The target was an ArsR family transcriptional regulator.

Target sequence: MSRVKVIKDVTELVPILRAVSTNVKKEVYTDLAEGWQTEDDIEEKYGDEGKKTLKIFDKMDLVETRWQHTGRETQKAYHTYYSDVHIDASVPIKEISDVLFAAMMDEDEFEELEEQILESVKEGDTFANDISKKIGYSGITLEGLVKRSIKLKYKGHRIEEIKEGR

Starting minibinder: QLLTREELAEKFEEAIEEYGGDDDPEAKEALEKVRVQIEKSYEKDPESRLLGQAAFNFLIAILEKENQ

Predicted starting complex, target first:
């Protein structure tokens, strides 16, 4: 039975569009849609880039995970939440344009903005409304950029750094 | 199926006329912003066209639903 993502928040398009941003991401997503795959399965086929893709998809909530016992070892396994997307949103065309802009922003431009946002957060200025004003983008654009980022997340009305490791 | 660059340009002209003509300059500006981004994806490598086409398809689907 297909699992259908119903989009009611237009910023949810950002993860979906990022999933087709490179061949490796698209191929990994396709493999995960066909069945559960371990980190080793993906690394064997796609190398380190595949492993990075799994972390990205997990951060973007595009996949579900489980621990899978294989002999003496336990490995994290991945599967996609959804096989299809249904749009059930009514939004001003400006918000659509802002979401697509965030999703499609060139990687270098995105990384520069991501670093600016991260610097603001590290300085203690974390309120999303203030950050959007500082960078000169709408709140919807900022929301899209944060959904695209593996370094940033929302907590309520504030943006926080995601700290990898301990 | 992937649109050619020329087909994409035609589709955007039609969308701007239908949703963002002289009657709604803010919608026109929003559509022009998206067009620029999708055209950039078409100028890159072939797989970037898939991203641009997917973005275009979602845009049209949303606009069609809002105008039912």

All structures and outcomes here were computed, with each swap's effect inferred from a predicted interface rather than measured.

Swapping Phe58His/Leu63Ile into the binder sharply reduced its predicted affinity. In the starting design, both positions lay on helix 3, with Phe58 against target Leu13, Ile16, Leu17 and Ile87, and Leu63 against target Ile93. The variant could not be placed reliably on the target. A polar histidine plausibly suited that greasy patch poorly, though the altered branching at 63 may also have mattered. The starting design remained the reference, the base for further swaps.

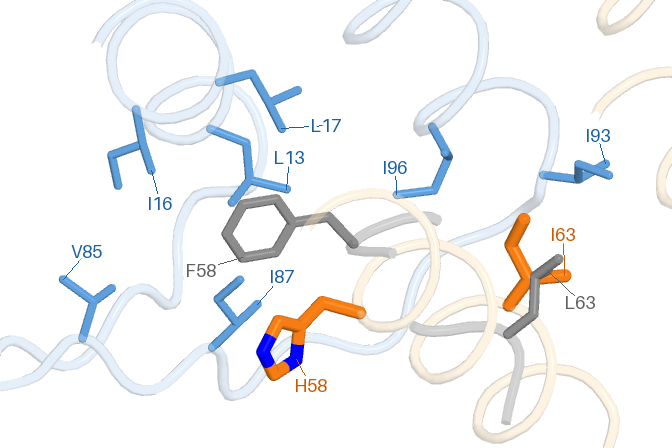
Phe58His/Leu63Ile near target Leu13, Leu17, Ile87 and Ile93, with old side chains gray, new ones orange and target residues blue. Throughout, dashed lines are the polar contacts of just the one model drawn; some don't hold up in repeat predictions, and the text doesn't count them.

Glu47Asp/Glu66Ala was a probable wash in the predictions. On helix 3, the shorter Asp47 kept the contact with target Thr22 and the hydrogen bond to the backbone of target Asn23, but gave up the other interactions with that residue. Ala66 lost a hydrogen bond to the backbone of target Val91 and only grazed target Ser90. The lost contacts seemed to count for little, and the reference stayed.

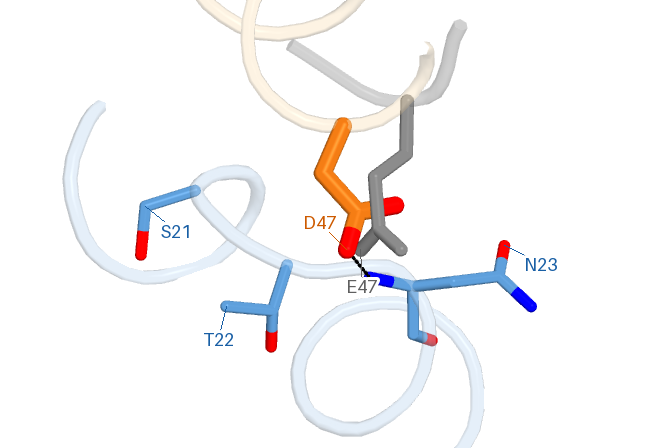
Glu47Asp beside target Ser21, Thr22 and Asn23.

With Gly52Glu/Ile62Val, the binder was expected to bind about as strongly, so neither swap was kept. Gly52 had brushed target Met104, and Glu52 found no lasting partner. The smaller Val62 held target Ile96 but no longer reached target Ile87. Elsewhere, binder Leu59 picked up target Ile93, while binder Glu47 lost its hydrogen bonds to target Asn23.

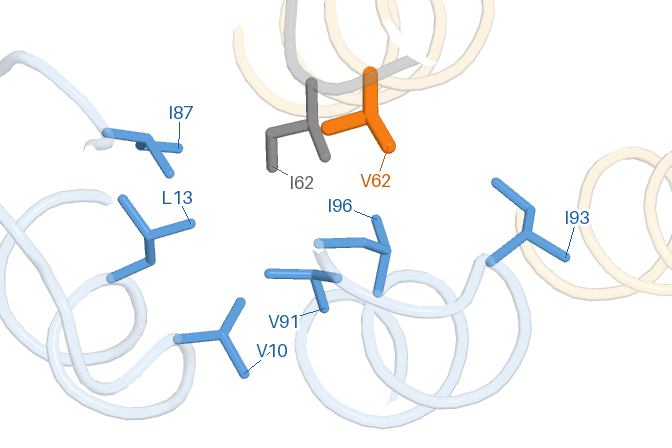
Ile62Val among target Val10, Ile87 and Ile96.

The Ala30Ser/Ile62Leu variant outperformed the reference in modelled binding and replaced it. Ser30, on helix 2, rested on target Ile93 as alanine had. Leu62 kept target Ile87 and Ile96 and added target Val10, so leucine's shape may have fitted this hydrophobic patch better, although neither swap was tested alone. The gain came despite binder Lys33 losing its salt bridge to target Asp98 and its contact with target Phe101.

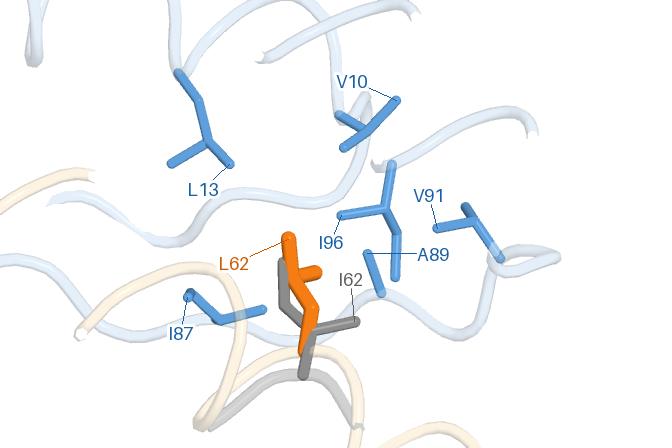
Ile62Leu among target Val10, Leu13, Ile87 and Ile96.

The computed outcome of Glu47Tyr/Glu66Leu was no real change in binding. Tyr47 leaned on target Asn23 without glutamate's hydrogen bonds. Glu66 had only skimmed target Ser90, Val91 and Pro92 in this reference, whereas Leu66 settled against target Ile93. The effects could have been small or could have cancelled, and the reference was unchanged.

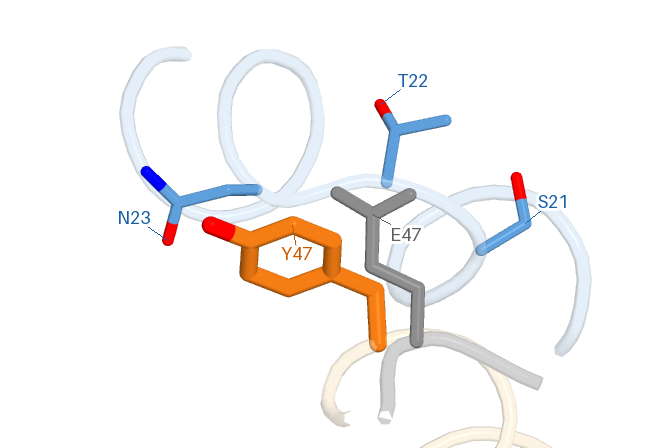
Glu47Tyr beside target Ser21, Thr22 and Asn23.

The Gln37Thr/Lys65Met swaps were neutral for predicted affinity and were not carried forward. On helix 2, Gln37 had lain across target Phe101 and Met104, and the shorter threonine reached only the latter. Binder position 65 made just glancing contact as either lysine or methionine.

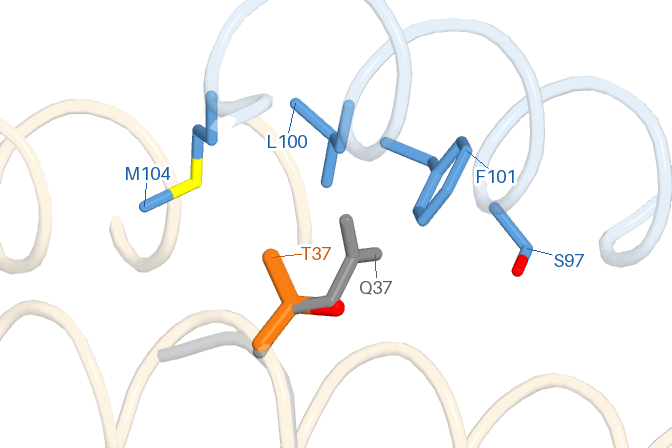
Gln37Thr facing target Ser97, Leu100, Phe101 and Met104.

Gln37Trp/Glu47Asp/Ala54Leu came out as a probable impairment of binding, and a large one. Trp37 kept target Phe101 but traded target Met104 for Ser97, and Asp47 made the same contacts that had been tolerated earlier. Ala54, on helix 3, had scarcely met target Leu17 and Val20, while Leu54 pressed on that valine. The extra bulk may have disturbed how the helix sat, but the contacts did not single out a cause. The reference stood.

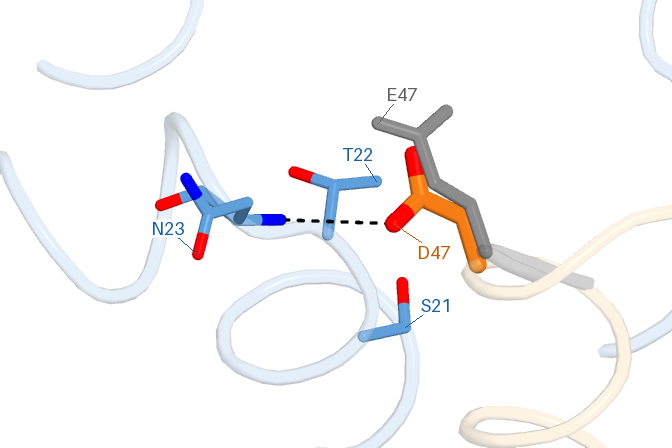
Glu47Asp next to target Ser21, Thr22 and Asn23.

Carrying Lys40Tyr/Leu62Trp/Lys65Leu, the binder was predicted to bind less strongly, and the swaps were dropped. Tyr40, on helix 2, gave up lysine's salt bridge to target Asp106, and Leu65 lost what little contact that position had. Trp62 left target Val10 and Ile87 for target Val91, Pro92 and Ile93, while binder Ala27 and Leu63 both came off that Ile93. The indole was perhaps too large for leucine's place and displaced its neighbours.

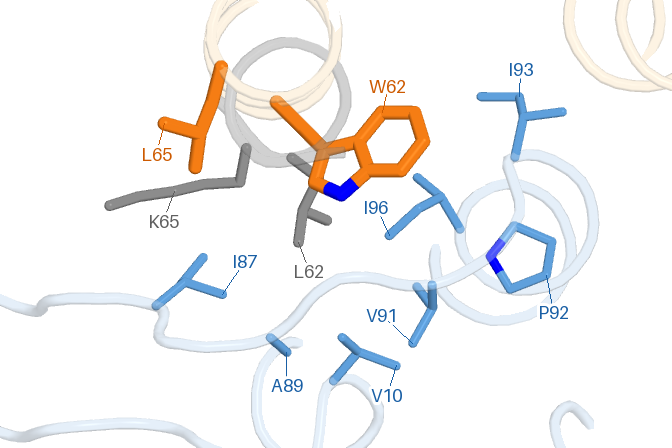
Leu62Trp/Lys65Leu near target Val10, Ile87, Val91, Ile93 and Ile96.

Modelled binding of the Ile38Met/Leu51Gly/Glu66Asp variant fell short of the reference, which was retained. Met38 sat on target Met104 as isoleucine had, and Asp66 gained a hydrogen bond to target Ser90. Gly51, however, lost leucine's packing against target Leu17. That made it the likeliest cause, since glycine both removes hydrophobic surface and tends to destabilize a helix.

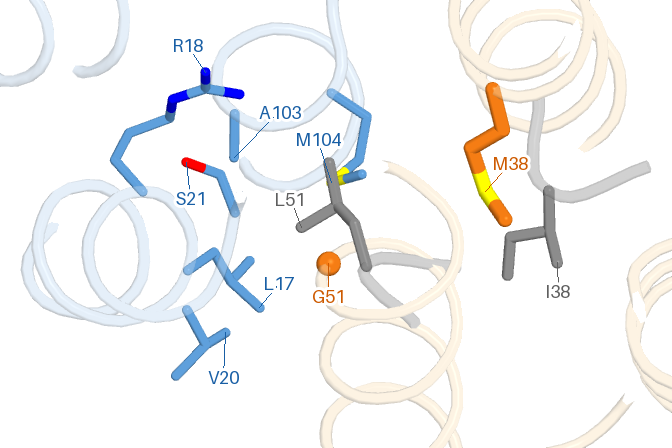
Ile38Met/Leu51Gly near target Leu17, Val20, Ser21 and Met104.

Glu47Ala/Phe58Ile/Glu66Gln produced no real change in predicted binding, leaving the reference in place. Ile58 kept target Leu13, Leu17 and Ile87 but lost target Ile16 and Val85, suggesting that a branched hydrophobic residue could do much of the ring's job. Ala47 touched only target Thr22, and Gln66 hydrogen-bonded to the backbone of target Val91.

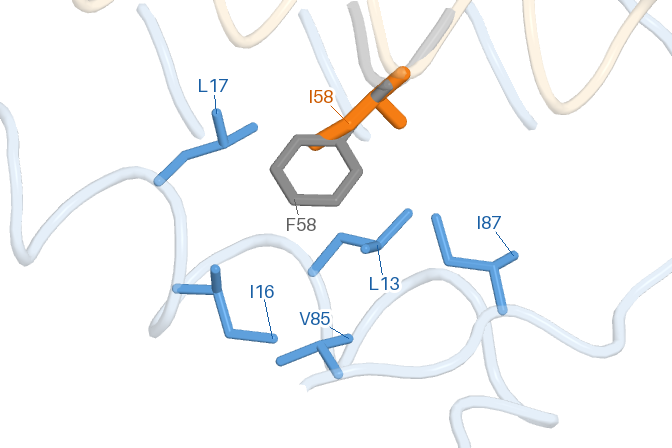
Phe58Ile among target Leu13, Ile16, Leu17, Val85 and Ile87.

The Ala15Val/Gln37Tyr/Glu66Leu swaps enhanced predicted affinity and gave a new reference. Binder position 15, on helix 1, had no stable target contact before or after. Tyr37 covered target Phe101 and Met104 as glutamine had, and Leu66 again reached target Ile93. An aromatic ring should pack well against phenylalanine and methionine, and Leu66 had already appeared in a neutral variant, so Tyr37 was a plausible contributor, though not an isolated one.

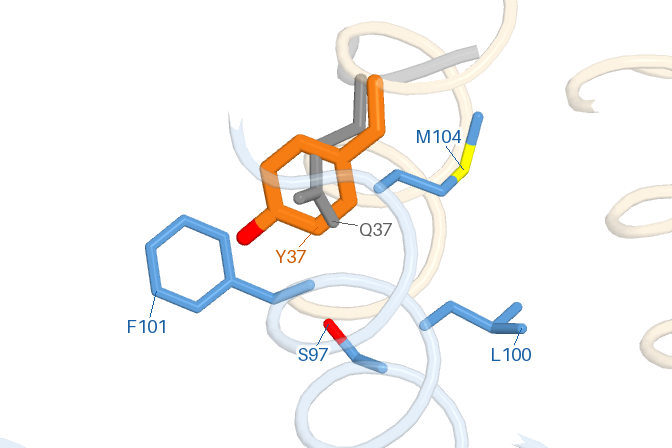
Gln37Tyr facing target Ser97, Leu100, Phe101 and Met104.

For Ala55Gly/Leu63Ser, the prediction was a probable severe impairment, and the reference stayed. Ala55 had rested on target Met104 and Leu63 on target Ile93, but the variant had no dependable bound arrangement to inspect. Both swaps removed nonpolar surface from helix 3 and introduced poorer helix formers, so either could have been responsible.

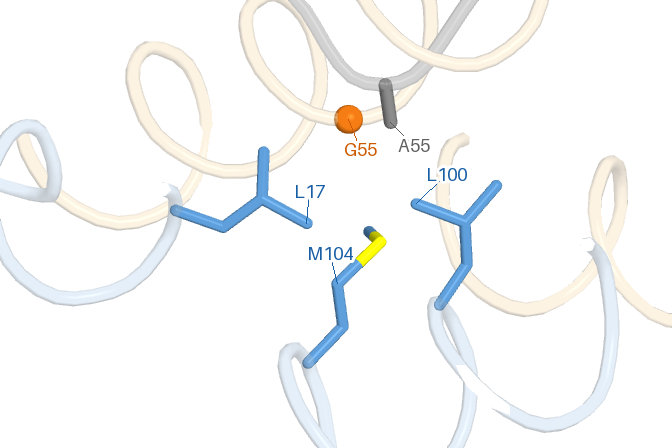
Ala55Gly near target Leu17, Leu100 and Met104.

With Phe58Met/Leu66Trp, the binder was expected to bind less strongly, so neither swap was adopted. Met58 held target Leu13, Ile16 and Leu17 but lost Val85 and Ile87 on the target's strand. Trp66 kept target Ile93 and spread onto target Val91 and Pro92, while binder Leu51 lost target Met104. The tolerated Ile58 had still reached target Ile87, hinting that spanning helix and strand mattered, although tryptophan's bulk was another possible cause.

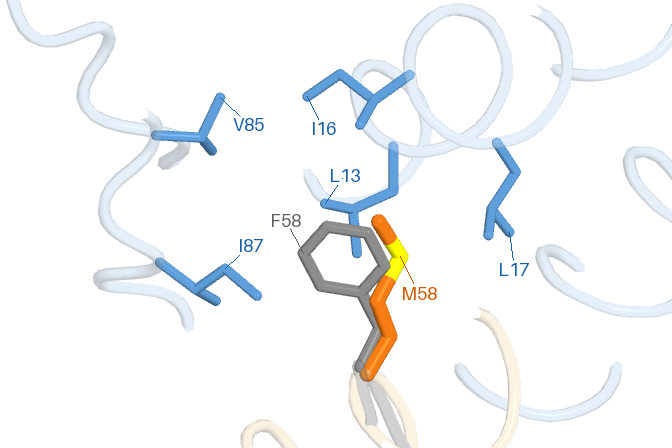
Phe58Met among target Leu13, Ile16, Leu17, Val85 and Ile87.

The Ser30Val/Leu59Asn/Leu62Phe variant underperformed the reference by a wide margin in computed binding and was discarded. Val30 kept target Ile93 and added target Lys94, but lost a backbone hydrogen bond to target Ser97. Asn59, like leucine, only grazed target Ile96 and Leu100. Phe62 touched target Val10 as well as Ile87 and Ile96, and binder Tyr37 lost target Met104. These modest changes hardly explained the drop, though a partly buried polar group at 59 or crowding at 62 might have.

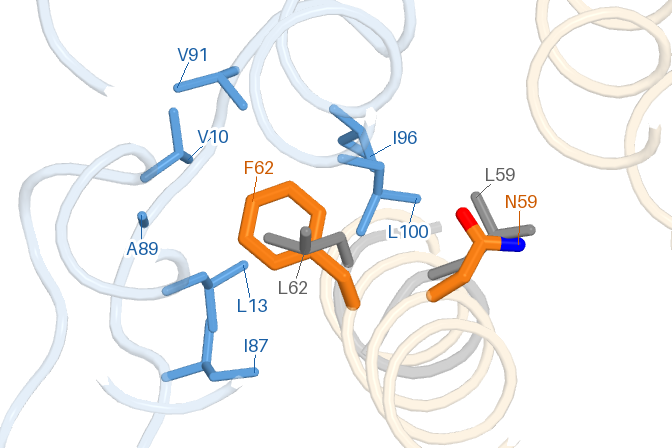
Leu59Asn/Leu62Phe near target Val10, Ile87, Ile96 and Leu100.

The outcome of Lys44His/Glu47Asp/Leu63Phe was a large loss of predicted binding, and the reference held. His44, on helix 2, lost lysine's salt bridge to target Asp106, while Asp47 made its familiar contacts with target Thr22 and Asn23. Phe63 still lay on target Ile93, but binder Ser30 lost its backbone hydrogen bond to target Ser97. The missing charge pair or an awkward fit of the larger ring could each have contributed.

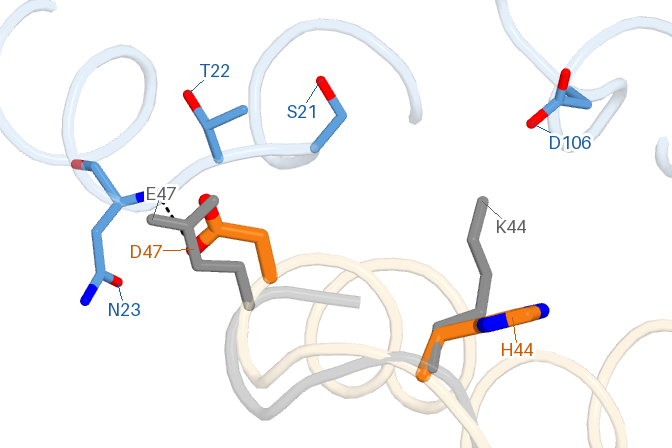
Lys44His/Glu47Asp near target Thr22, Asn23 and Asp106.

The Tyr19Asn/Val34Ile/Tyr37Trp swaps raised predicted affinity and were kept. Position 19, on helix 1, only brushed target Ile93 either way, and Ile34 put a slightly larger side chain on the same target Ser97 and Leu100. Trp37 extended from target Phe101 and Met104 onto that same pair, and binder Lys65 gained a salt bridge to target Asp88. In the earlier tryptophan variant, Trp37 had missed target Leu100 and Met104, so its value apparently depended on the surrounding residues.

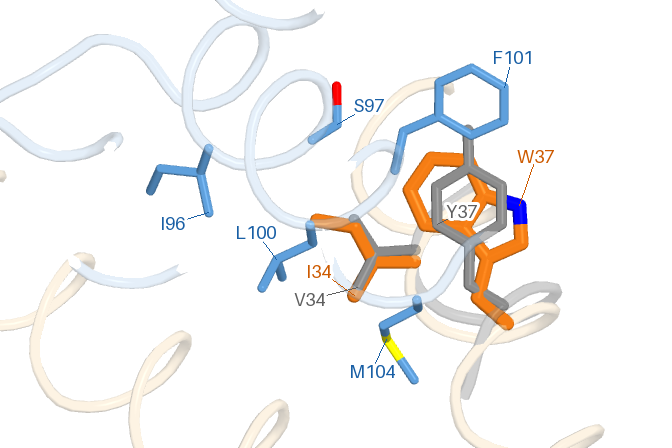
Val34Ile/Tyr37Trp facing target Ser97, Leu100, Phe101 and Met104.

That variant was the best overall, with far better predicted binding than the start and a confidently modelled interface. It carried Ala15Val/Tyr19Asn/Ala30Ser/Val34Ile/Gln37Trp/Ile62Leu/Glu66Leu.

Final sequence: QLLTREELAEKFEEVIEENGGDDDPEAKESLEKIRVWIEKSYEKDPESRLLGQAAFNFLIALLEKLNQ

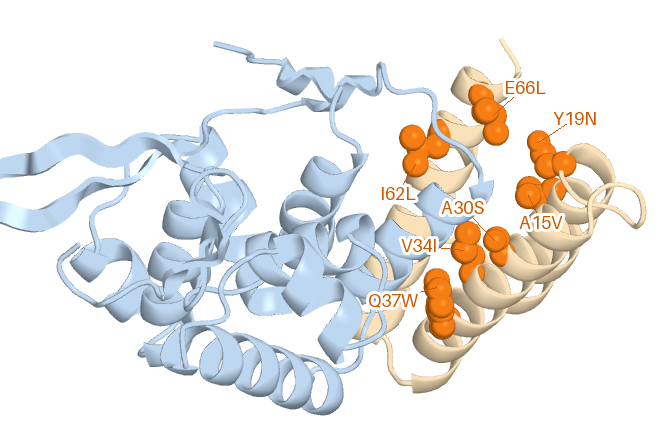
The final complex, with the target pale blue, the binder pale orange and side chains that differ from the start as orange spheres.

Since swaps always came in groups, preferences at single positions remain inferences. The predictions favored a largely hydrophobic face on binder helices 2 and 3. On helix 3, that meant Leu51 on target Leu17, Phe58 or a branched substitute spanning target Leu13, Leu17 and Ile87, and a medium aliphatic residue, preferably leucine, at 62 against target Val10, Ile87 and Ile96. Leucines at 63 and 66 joined binder Ala27, Ser30 and Leu31 around target Ile93. On helix 2, they favored Ile34 beside a large aromatic at 37 that covered both target Phe101 and Met104, with lysines at 40 and 44 available to target Asp106. Hydrogen bonds from binder positions 47 and 66 looked dispensable.

The predictions disfavored variants with polar residues at binder positions 58, 59 or 63, glycine at 51 or 55, extra bulk at 54, or aromatics at 62, 63 or 66. Binder Leu63 looked especially worth keeping, as every variant that replaced it was predicted to bind far less well.